A nanobody against a Tol-Pal system-associated acyl-CoA thioesterase

The surface covered by this nanobody comprised two helical stretches of the target, a glycine-containing loop between helices, and the start of the chain, with greasy patches lying beside charged side chains. The target was the Tol-Pal system-associated acyl-CoA thioesterase from Zetaproteobacteria. Every structure and outcome here is a computed prediction, and none comes from an assay.

Target sequence: MTGFIHTLDIRIYYEDTDHGGVVYYANYLKFMERARTELLRTGGFEQDRIEDEYDIMFAVTEAHLRYLKPARFNDLIRIETRIAKVRGARILFHQQALHLPDERLLVDAQIHVASITRAGKVRRLPEELRAFFQKHADISKEAT

Starting nanobody: EVQLVESGGGLVQAGGSLRLSCVASGILSESSVLAWYRQPPGNERDWVATIRRDYEAYADSVKGRFTVSRDNAKNTLYLQMNSLEPEDTATYYCWDLWENIWGQGTLVTVSS

Modelled complex:
């Protein structure tokens, strides 16, 4: 048994790169969004069903990324997703992109997310979802 | 204290089926998040399927072939695996999120 850190592996294609042959920096936000969506799925929380059931959506309010090393066409990268903090309507994700197989750190990110209604109002996380995020935050700390 | 024990693994030919069981020693809550993970030889554990209340979720690689279910009266989580492929070869584990406990695993080998 290990501590649980959610991972998503992504193969880099030419469409992900710029003219210089490295992953265009903004695409890391897309990879990280996919990883957050898949984390929810592993808990039985399909994001479109969450929106229908609870009348909430997730909005990124801040993203702080440090681009440490490039990734290139045909690299396999791993997005690790930890939940650093859950409070009210807000979740702080700590997400990292690692190169595989050597696990060197490519990108380090802190992503601030808020739960909002379809009308755009901040809404406190439903308890079941808050508890899910909190449990993952606790488990992530044990793994590190 | 809850313990989880998997069973039902074995050797099967490609295209075959197996049903895995995971028996809990304590009463499973309706709100439990119960999942199947698998660890292919020499690799890390990969998520397979999750059941939460009546909601089921599946990894893309198993969608349409695997079905997760539970029988609360028997405190048992099931994984029905159909159309098995050699890539499904792995040790399969059940996991209870709230208790953060894993079973010991059951080996599934799919021969070509």
């Amino acid at each position: 048994m290990t501590g649980f850190i959610h991972t998503l592996d992504i193969r880099i294609y030419y469409e992900d790169t710029d003219h210089g042959g490295v992953v265009y920096y903004a695409n890391y936000l897309k990879f990280m969004e996919r990883a957050r969506t898949e984390l929810l799925r592993t808990g039985g929380f399909e994001q479109d069903r969450i929106e229908d059931e609870y009348d909430i959506m997730f909005a990124v309010t801040e993203a702080h990324l440090r681009y440490l090393k490039p990734a290139r066409f045909n690299d396999l990268i791993r997005i690790e997703t930890r939940i650093a903090k859950v409070r009210g309507a807000r979740i702080l994700f700590h997400q990292q992109a690692l190169h595989l197989p050597d696990e060197r750190l490519l990108v380090d990110a802190q992503i601030h997310v808020a739960s909002i209604t379809r009308a755009g109002k901040v809404r406190r996380l439903p308890e079941e979802l808050r508890a899910f995020f909190q449990k993952h935050a606790d488990i992530s700390k044990e793994a590190t | 204290e809850v313990q989880l024990v998997e069973s039902g693994g074995g050797l099967v030919q490609a295209g075959g089926s197996l049903r895995l069981s995971c028996v809990a020693s304590g009463i499973l809550s309706e709100s439990s998040v119960l999942a199947w993970y698998r660890q292919p030889p020499g690799n890390e554990r990969d998520w397979v399927a999750t059941i939460r209340r009546d909601y089921e979720a599946y990894a893309d690689s198993v969608k349409g072939r695997f079905t997760v279910s539970r029988d609360n009266a028997k405190n048992t989580l099931y994984l029905q695996m159909n159309s098995l492929e050699p890539e499904d070869t792995a040790t399969y584990y059940c996991w209870d999120l709230w208790e953060n406990i894993w079973g010991q695993g059951t080996l599934v080998t799919v021969s070509s």

Residues are numbered sequentially along each chain, without an antibody numbering scheme. In the starting model, the binder's CDR2 lay along target R41 to F45 and reached the acids E53 and E128. CDR3 rested on the target helix carrying F132, K135 and I139, and the framework met target M1, F4, R41, T42 and R78. All substitutions were in the binder, and each mutant was compared with its parent, the best design up to that point.

R53→T + A57→R, both in CDR2, ranked far lower than the parent. No reliable binding mode emerged, so the old contacts are the only guide. R53 had formed a salt bridge with target E128, which threonine cannot do. A57 had rested against target R41, where another arginine might bring crowding and repulsion.

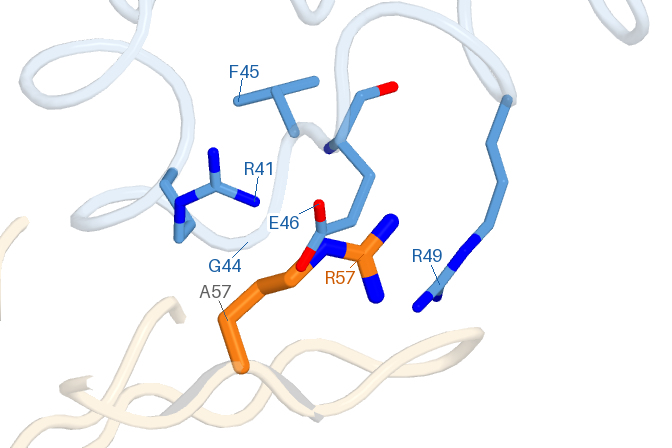
A57→R laid onto the parent's pose near target R41, E46 and R49, with the old side chain gray, the new one orange and target residues blue. Here and below, any dashes link polar atoms that lie close in one sampled model; a bond that most other predictions lack is treated as absent in the text.

With V33→N + A57→L, the modelled interface deteriorated sharply, and the binder's placement became uncertain. V33 in CDR1 had covered target G43, a contact that may suit a nonpolar side chain better than an amide. Leucine may equally have been too bulky beside target R41.

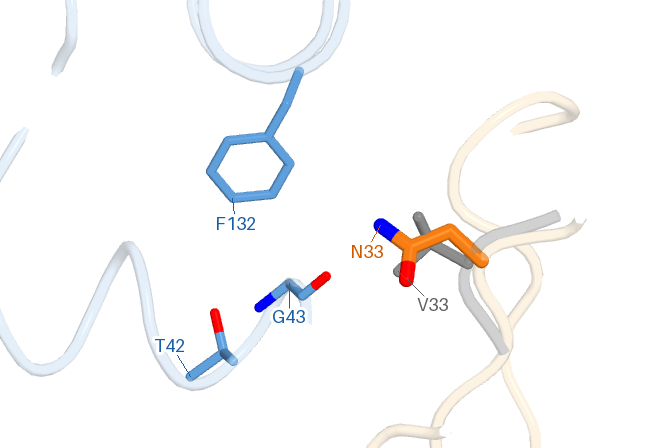
V33→N on the parent's pose, with target T42, G43 and F132.

R52→K + N100→V also ranked much lower, with no dependable pose. R52 in CDR2 had hydrogen-bonded to the backbone of target G44, lain against F45 and paired with E128. Lysine keeps the charge but lacks arginine's flat, multi-donor tip. N100 in CDR3 had touched target I139, and its replacement by a greasier residue offered no obvious explanation.

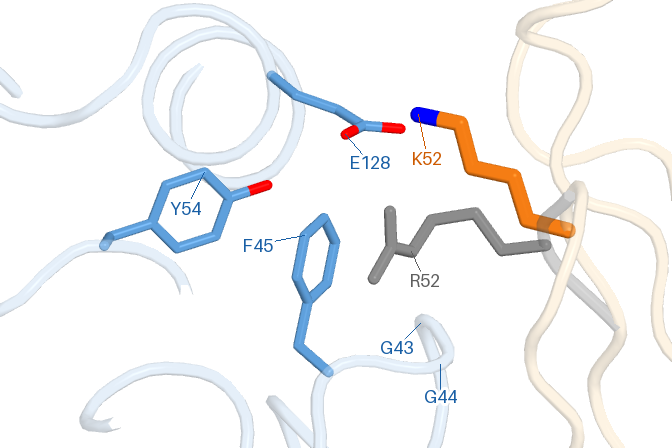
R52→K on the parent's pose, with target G44, F45 and E128.

R52→K + L97→F ranked about level with the parent, which was retained. Lysine kept the bridge to target E128, but moved its backbone hydrogen bond to G43 and lost F45. In CDR3, phenylalanine kept leucine's contacts with target F132 and K135 and added H136 and I139. Binder Y55 also switched its hydrogen bond from target E53 to E46. Gains and losses may have cancelled, and lysine at 52 was evidently tolerable in some company.

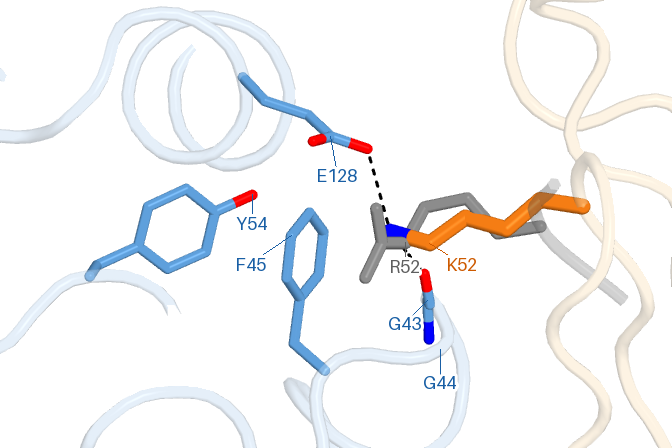
R52→K beside target G43, G44, F45 and E128.

The CDR2 pair R52→Y + Y58→P ranked far below the parent and could not be placed with confidence. Tyrosine removed the charge facing target E128. Y58 had only grazed target R41, but proline restricts the backbone and could have distorted the neighbouring residues.

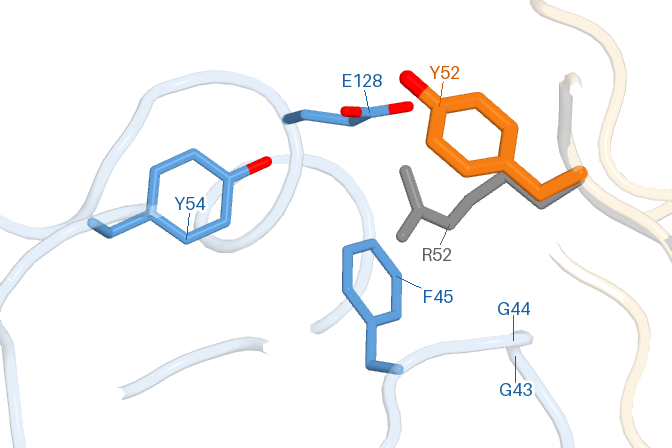
R52→Y on the parent's pose, with target G44, F45 and E128.

After R52→W + R53→D, the modelled interface deteriorated heavily, leaving no trustworthy pose. Both arginines had paired with target E128. A bulky neutral ring and an acid would forfeit that attraction and probably repel the glutamate.

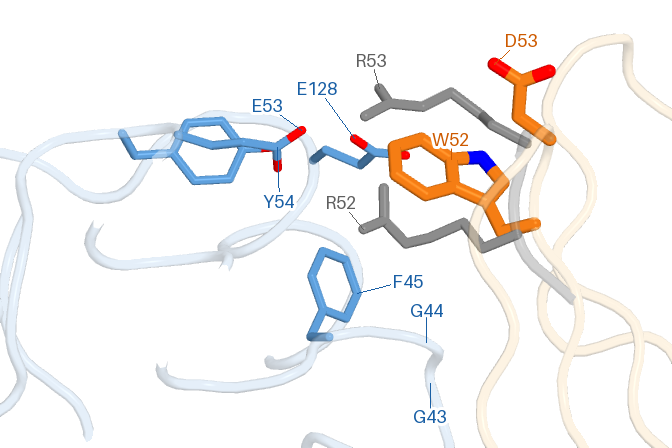
R52→W + R53→D on the parent's pose, with target E53, Y54 and E128.

T50→D + R53→Y fell far down the ranking, again without a settled binding mode. T50 in CDR2 had hydrogen-bonded to the backbone of target T42 and fitted against T42 and G43. Aspartate would be costly to bury there and normally cannot donate a hydrogen bond, while tyrosine gave up the R53 bridge to target E128.

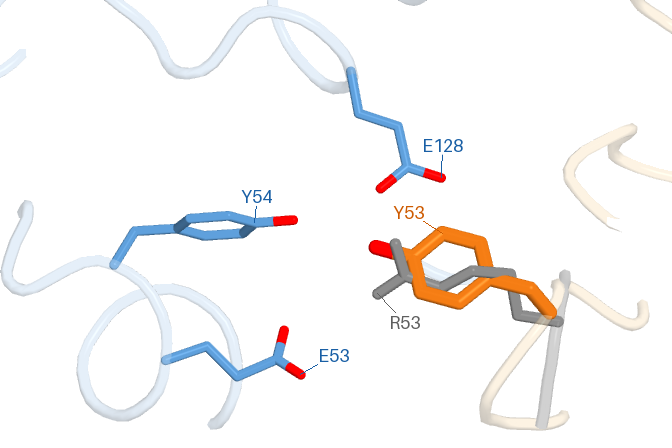
R53→Y on the parent's pose, with target E53, Y54 and E128.

V33→I + A57→S ranked higher and became the parent. Isoleucine still covered target G43 and now reached F45. Serine stayed against target R41 and added a hydrogen bond to E46. Elsewhere, binder R52 gained a salt bridge with target E53, while W98 lost its packing against target K135. Both modest enlargements plausibly improved the fit, but their contributions could not be separated.

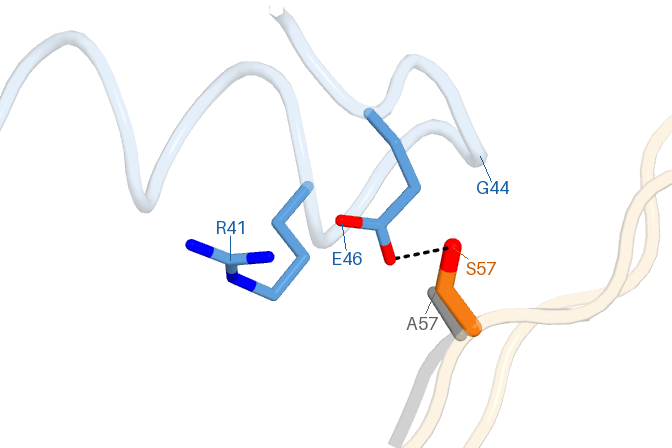
A57→S beside target R41, G44 and E46.

Y55→L + L97→K ranked much lower than this new parent, and its pose was unresolved. The ring of Y55 in CDR2 had lain against target R49 and E53, a span that leucine might not cover. Lysine at 97 would bring a charge to a largely greasy contact with target F132, next to the like-charged K135.

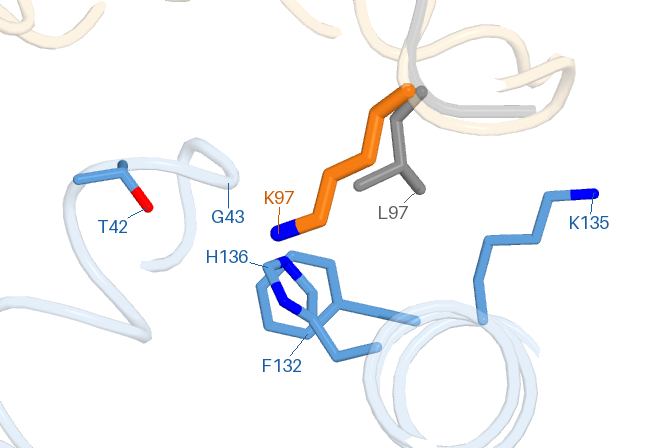
L97→K on the parent's pose, with target F132, K135 and H136.

The modelled interface deteriorated greatly with Y55→F + S57→G, and no convincing pose remained. Each substitution removed a hydroxyl. Phenylalanine lost the polar tip of a ring lying by target R49 and E53. Glycine lost the side-chain hydrogen bond to target E46 and may have loosened CDR2.

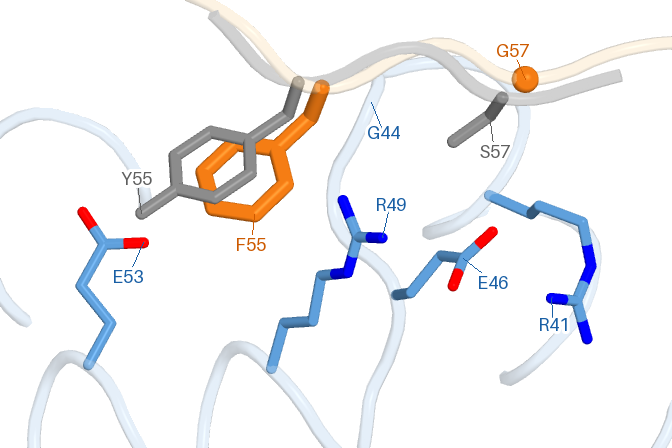
Y55→F + S57→G near target R41, E46, R49 and E53.

S57→K + W95→Y ranked far lower and gave no secure placement. Lysine put a long, positive side chain where serine had fitted between target R41 and E46. W95 in CDR3 had touched both target F4 and I139, which a smaller ring might fail to do.

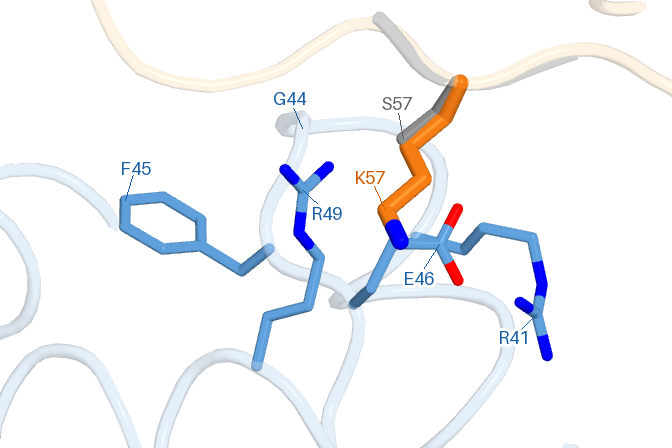
S57→K on the parent's pose, with target R41, E46 and R49.

With E56→H + S57→T, the modelled interface improved, and both substitutions were carried forward. Threonine hydrogen-bonded to the backbone of target R41, in place of serine's bond to E46, and nestled against R41, G44 and E46. Its extra methyl group probably filled the space better. H56 in CDR2 made no consistent contact, although removing an acid that had brushed target E46 may also have helped.

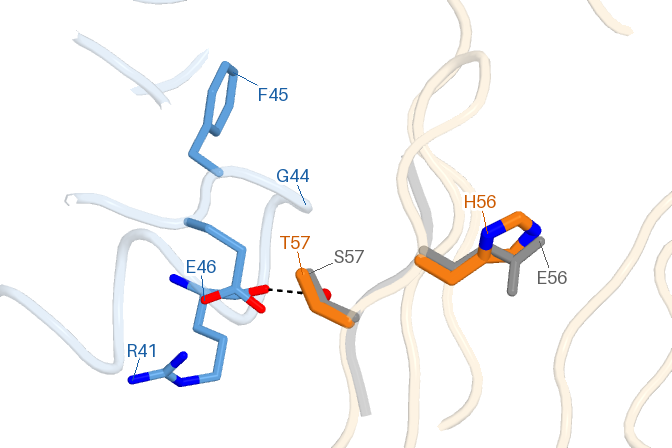
E56→H + S57→T near target R41, G44 and E46.

S31→N + L97→F ranked far higher and became the next parent. Phenylalanine added target H136 to the contacts with F132 and K135. Around it, binder I33 reached target F132 and W95 picked up target F4, while T50 lost touch with target G44. In CDR1, S31 had skimmed target E128, and N31 had no lasting partner. The contacts suggest that the ring consolidated a hydrophobic patch, but it was never tested alone and had brought no net gain alongside R52→K.

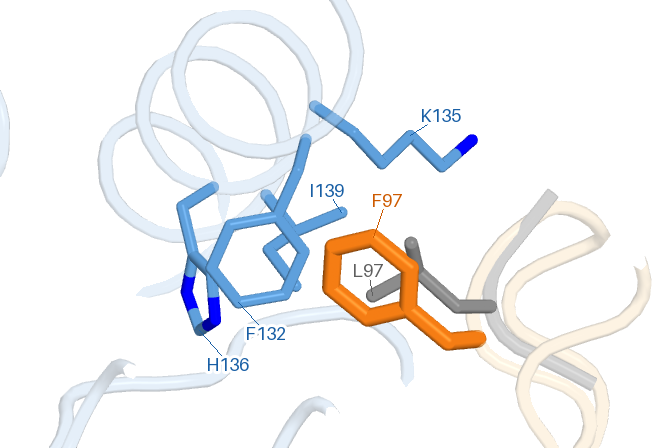
L97→F beside target F132, K135, H136 and I139.

For Y55→S + W95→I, the ranking dropped steeply. Serine found a hydrogen bond to the backbone of target G44 but abandoned R49 and E53. Isoleucine lost target F4 and I139 and hardly reached K135. The rest of CDR3 suffered too: F97 lost target H136, and W98 lost target F132 and its backbone hydrogen bond to K135. New contacts elsewhere, including some with target E128, apparently could not replace the two large rings.

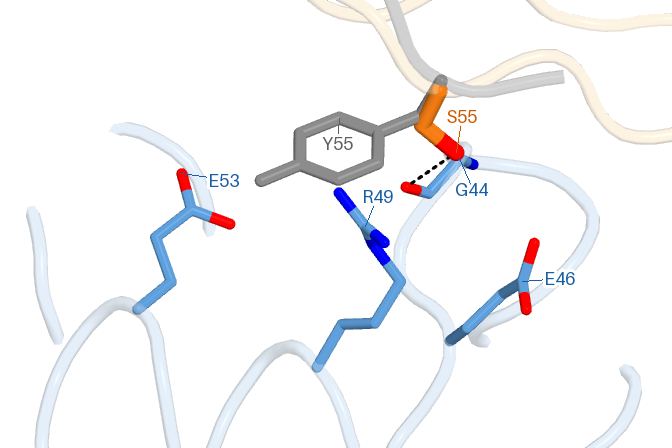
Y55→S near target G44, R49 and E53.

R52→K + Y55→L ranked far lower as well. Lysine retained target G44 and E128 but lost F45 and the bridge to E53. Leucine touched target R49 without reaching E53, and binder R53 also lost its bridge to that glutamate. Releasing target E53 on several sides was a likely cause, although binder F97 gained target I139 and W102 gained target F4.

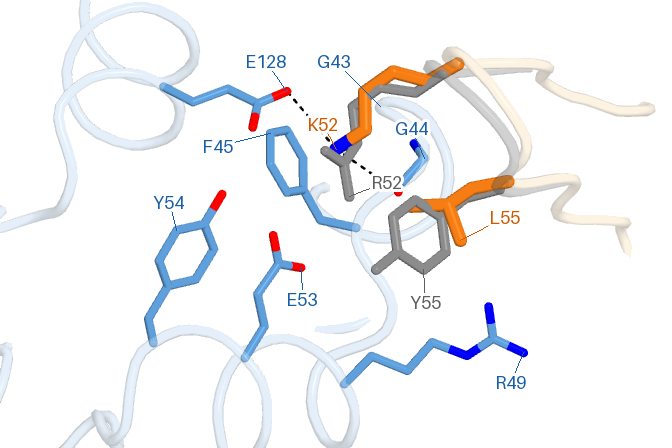
R52→K + Y55→L with target G44, F45, R49, E53 and E128.

R53→H + Y55→H left the ranking essentially unchanged, and the parent stayed. H53 exchanged the salt bridges to target E53 and E128 for a hydrogen bond and packing with E128. H55 lost target R49 but lay against E53 and hydrogen-bonded to it. Polar rings able to donate hydrogen bonds thus seemed adequate for engaging these acids, and arginine at 53 was not indispensable.

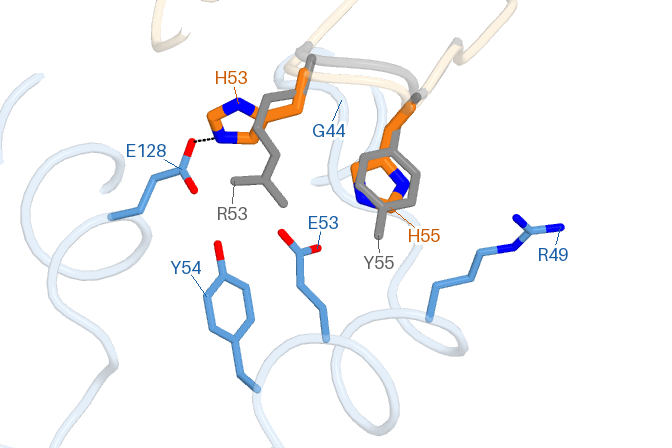
R53→H + Y55→H with target R49, E53 and E128.

Under T50→K + F97→P, the modelled interface deteriorated severely, and no credible pose was found. Lysine was probably too long for threonine's snug site against target T42 and G43. Proline removed the ring that had covered target F132, K135 and H136, and may have bent CDR3.

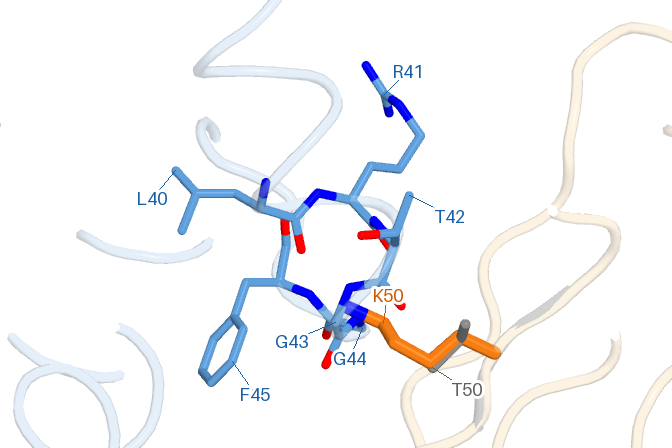
T50→K on the parent's pose, with target T42, G43 and G44.

The best design carried S31→N + V33→I + E56→H + A57→T + L97→F. It ranked far higher than the starting nanobody, and its interface was predicted with confidence.

Final nanobody: EVQLVESGGGLVQAGGSLRLSCVASGILSENSILAWYRQPPGNERDWVATIRRDYHTYADSVKGRFTVSRDNAKNTLYLQMNSLEPEDTATYYCWDFWENIWGQGTLVTVSS

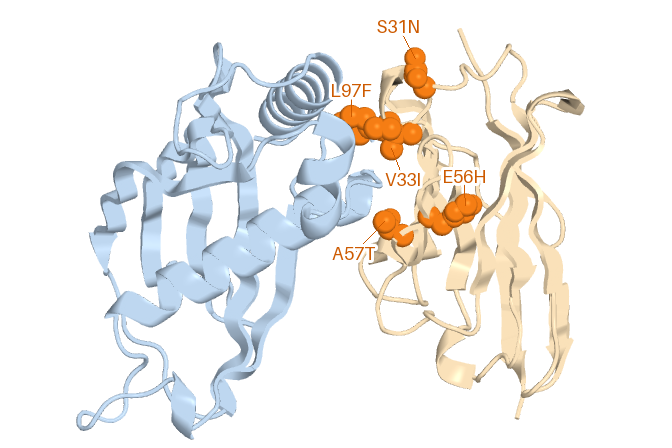
The whole final complex, with the target pale blue, the binder pale orange and side chains that differ from the start as orange spheres.

Since substitutions always came in pairs, preferences at single positions remain inferences. Along target R41 to E46, the predictions favored compact, close-fitting side chains: isoleucine at binder position 33, and threonines at 50 and 57 that hydrogen-bond to the target backbone. For target E53 and E128, they favored arginine at 52, arginine or histidine at 53, and a polar ring at 55, with histidine tolerated at 53 and 55 together. Over target F4 and the helix from A131 to I139, they favored large aromatics, namely binder W95, F97 and the untested W98. Framework Y37 and W47, and the salt bridge from binder E44 to target R78, were also never varied.

The predictions argued against a charge at 50 or 97, a long side chain or glycine at 57, and neutral aromatics at 52. Mutants that placed an acid opposite target E128, removed the polar ring at 55, shrank W95 or introduced proline into CDR2 or CDR3 all ranked far lower.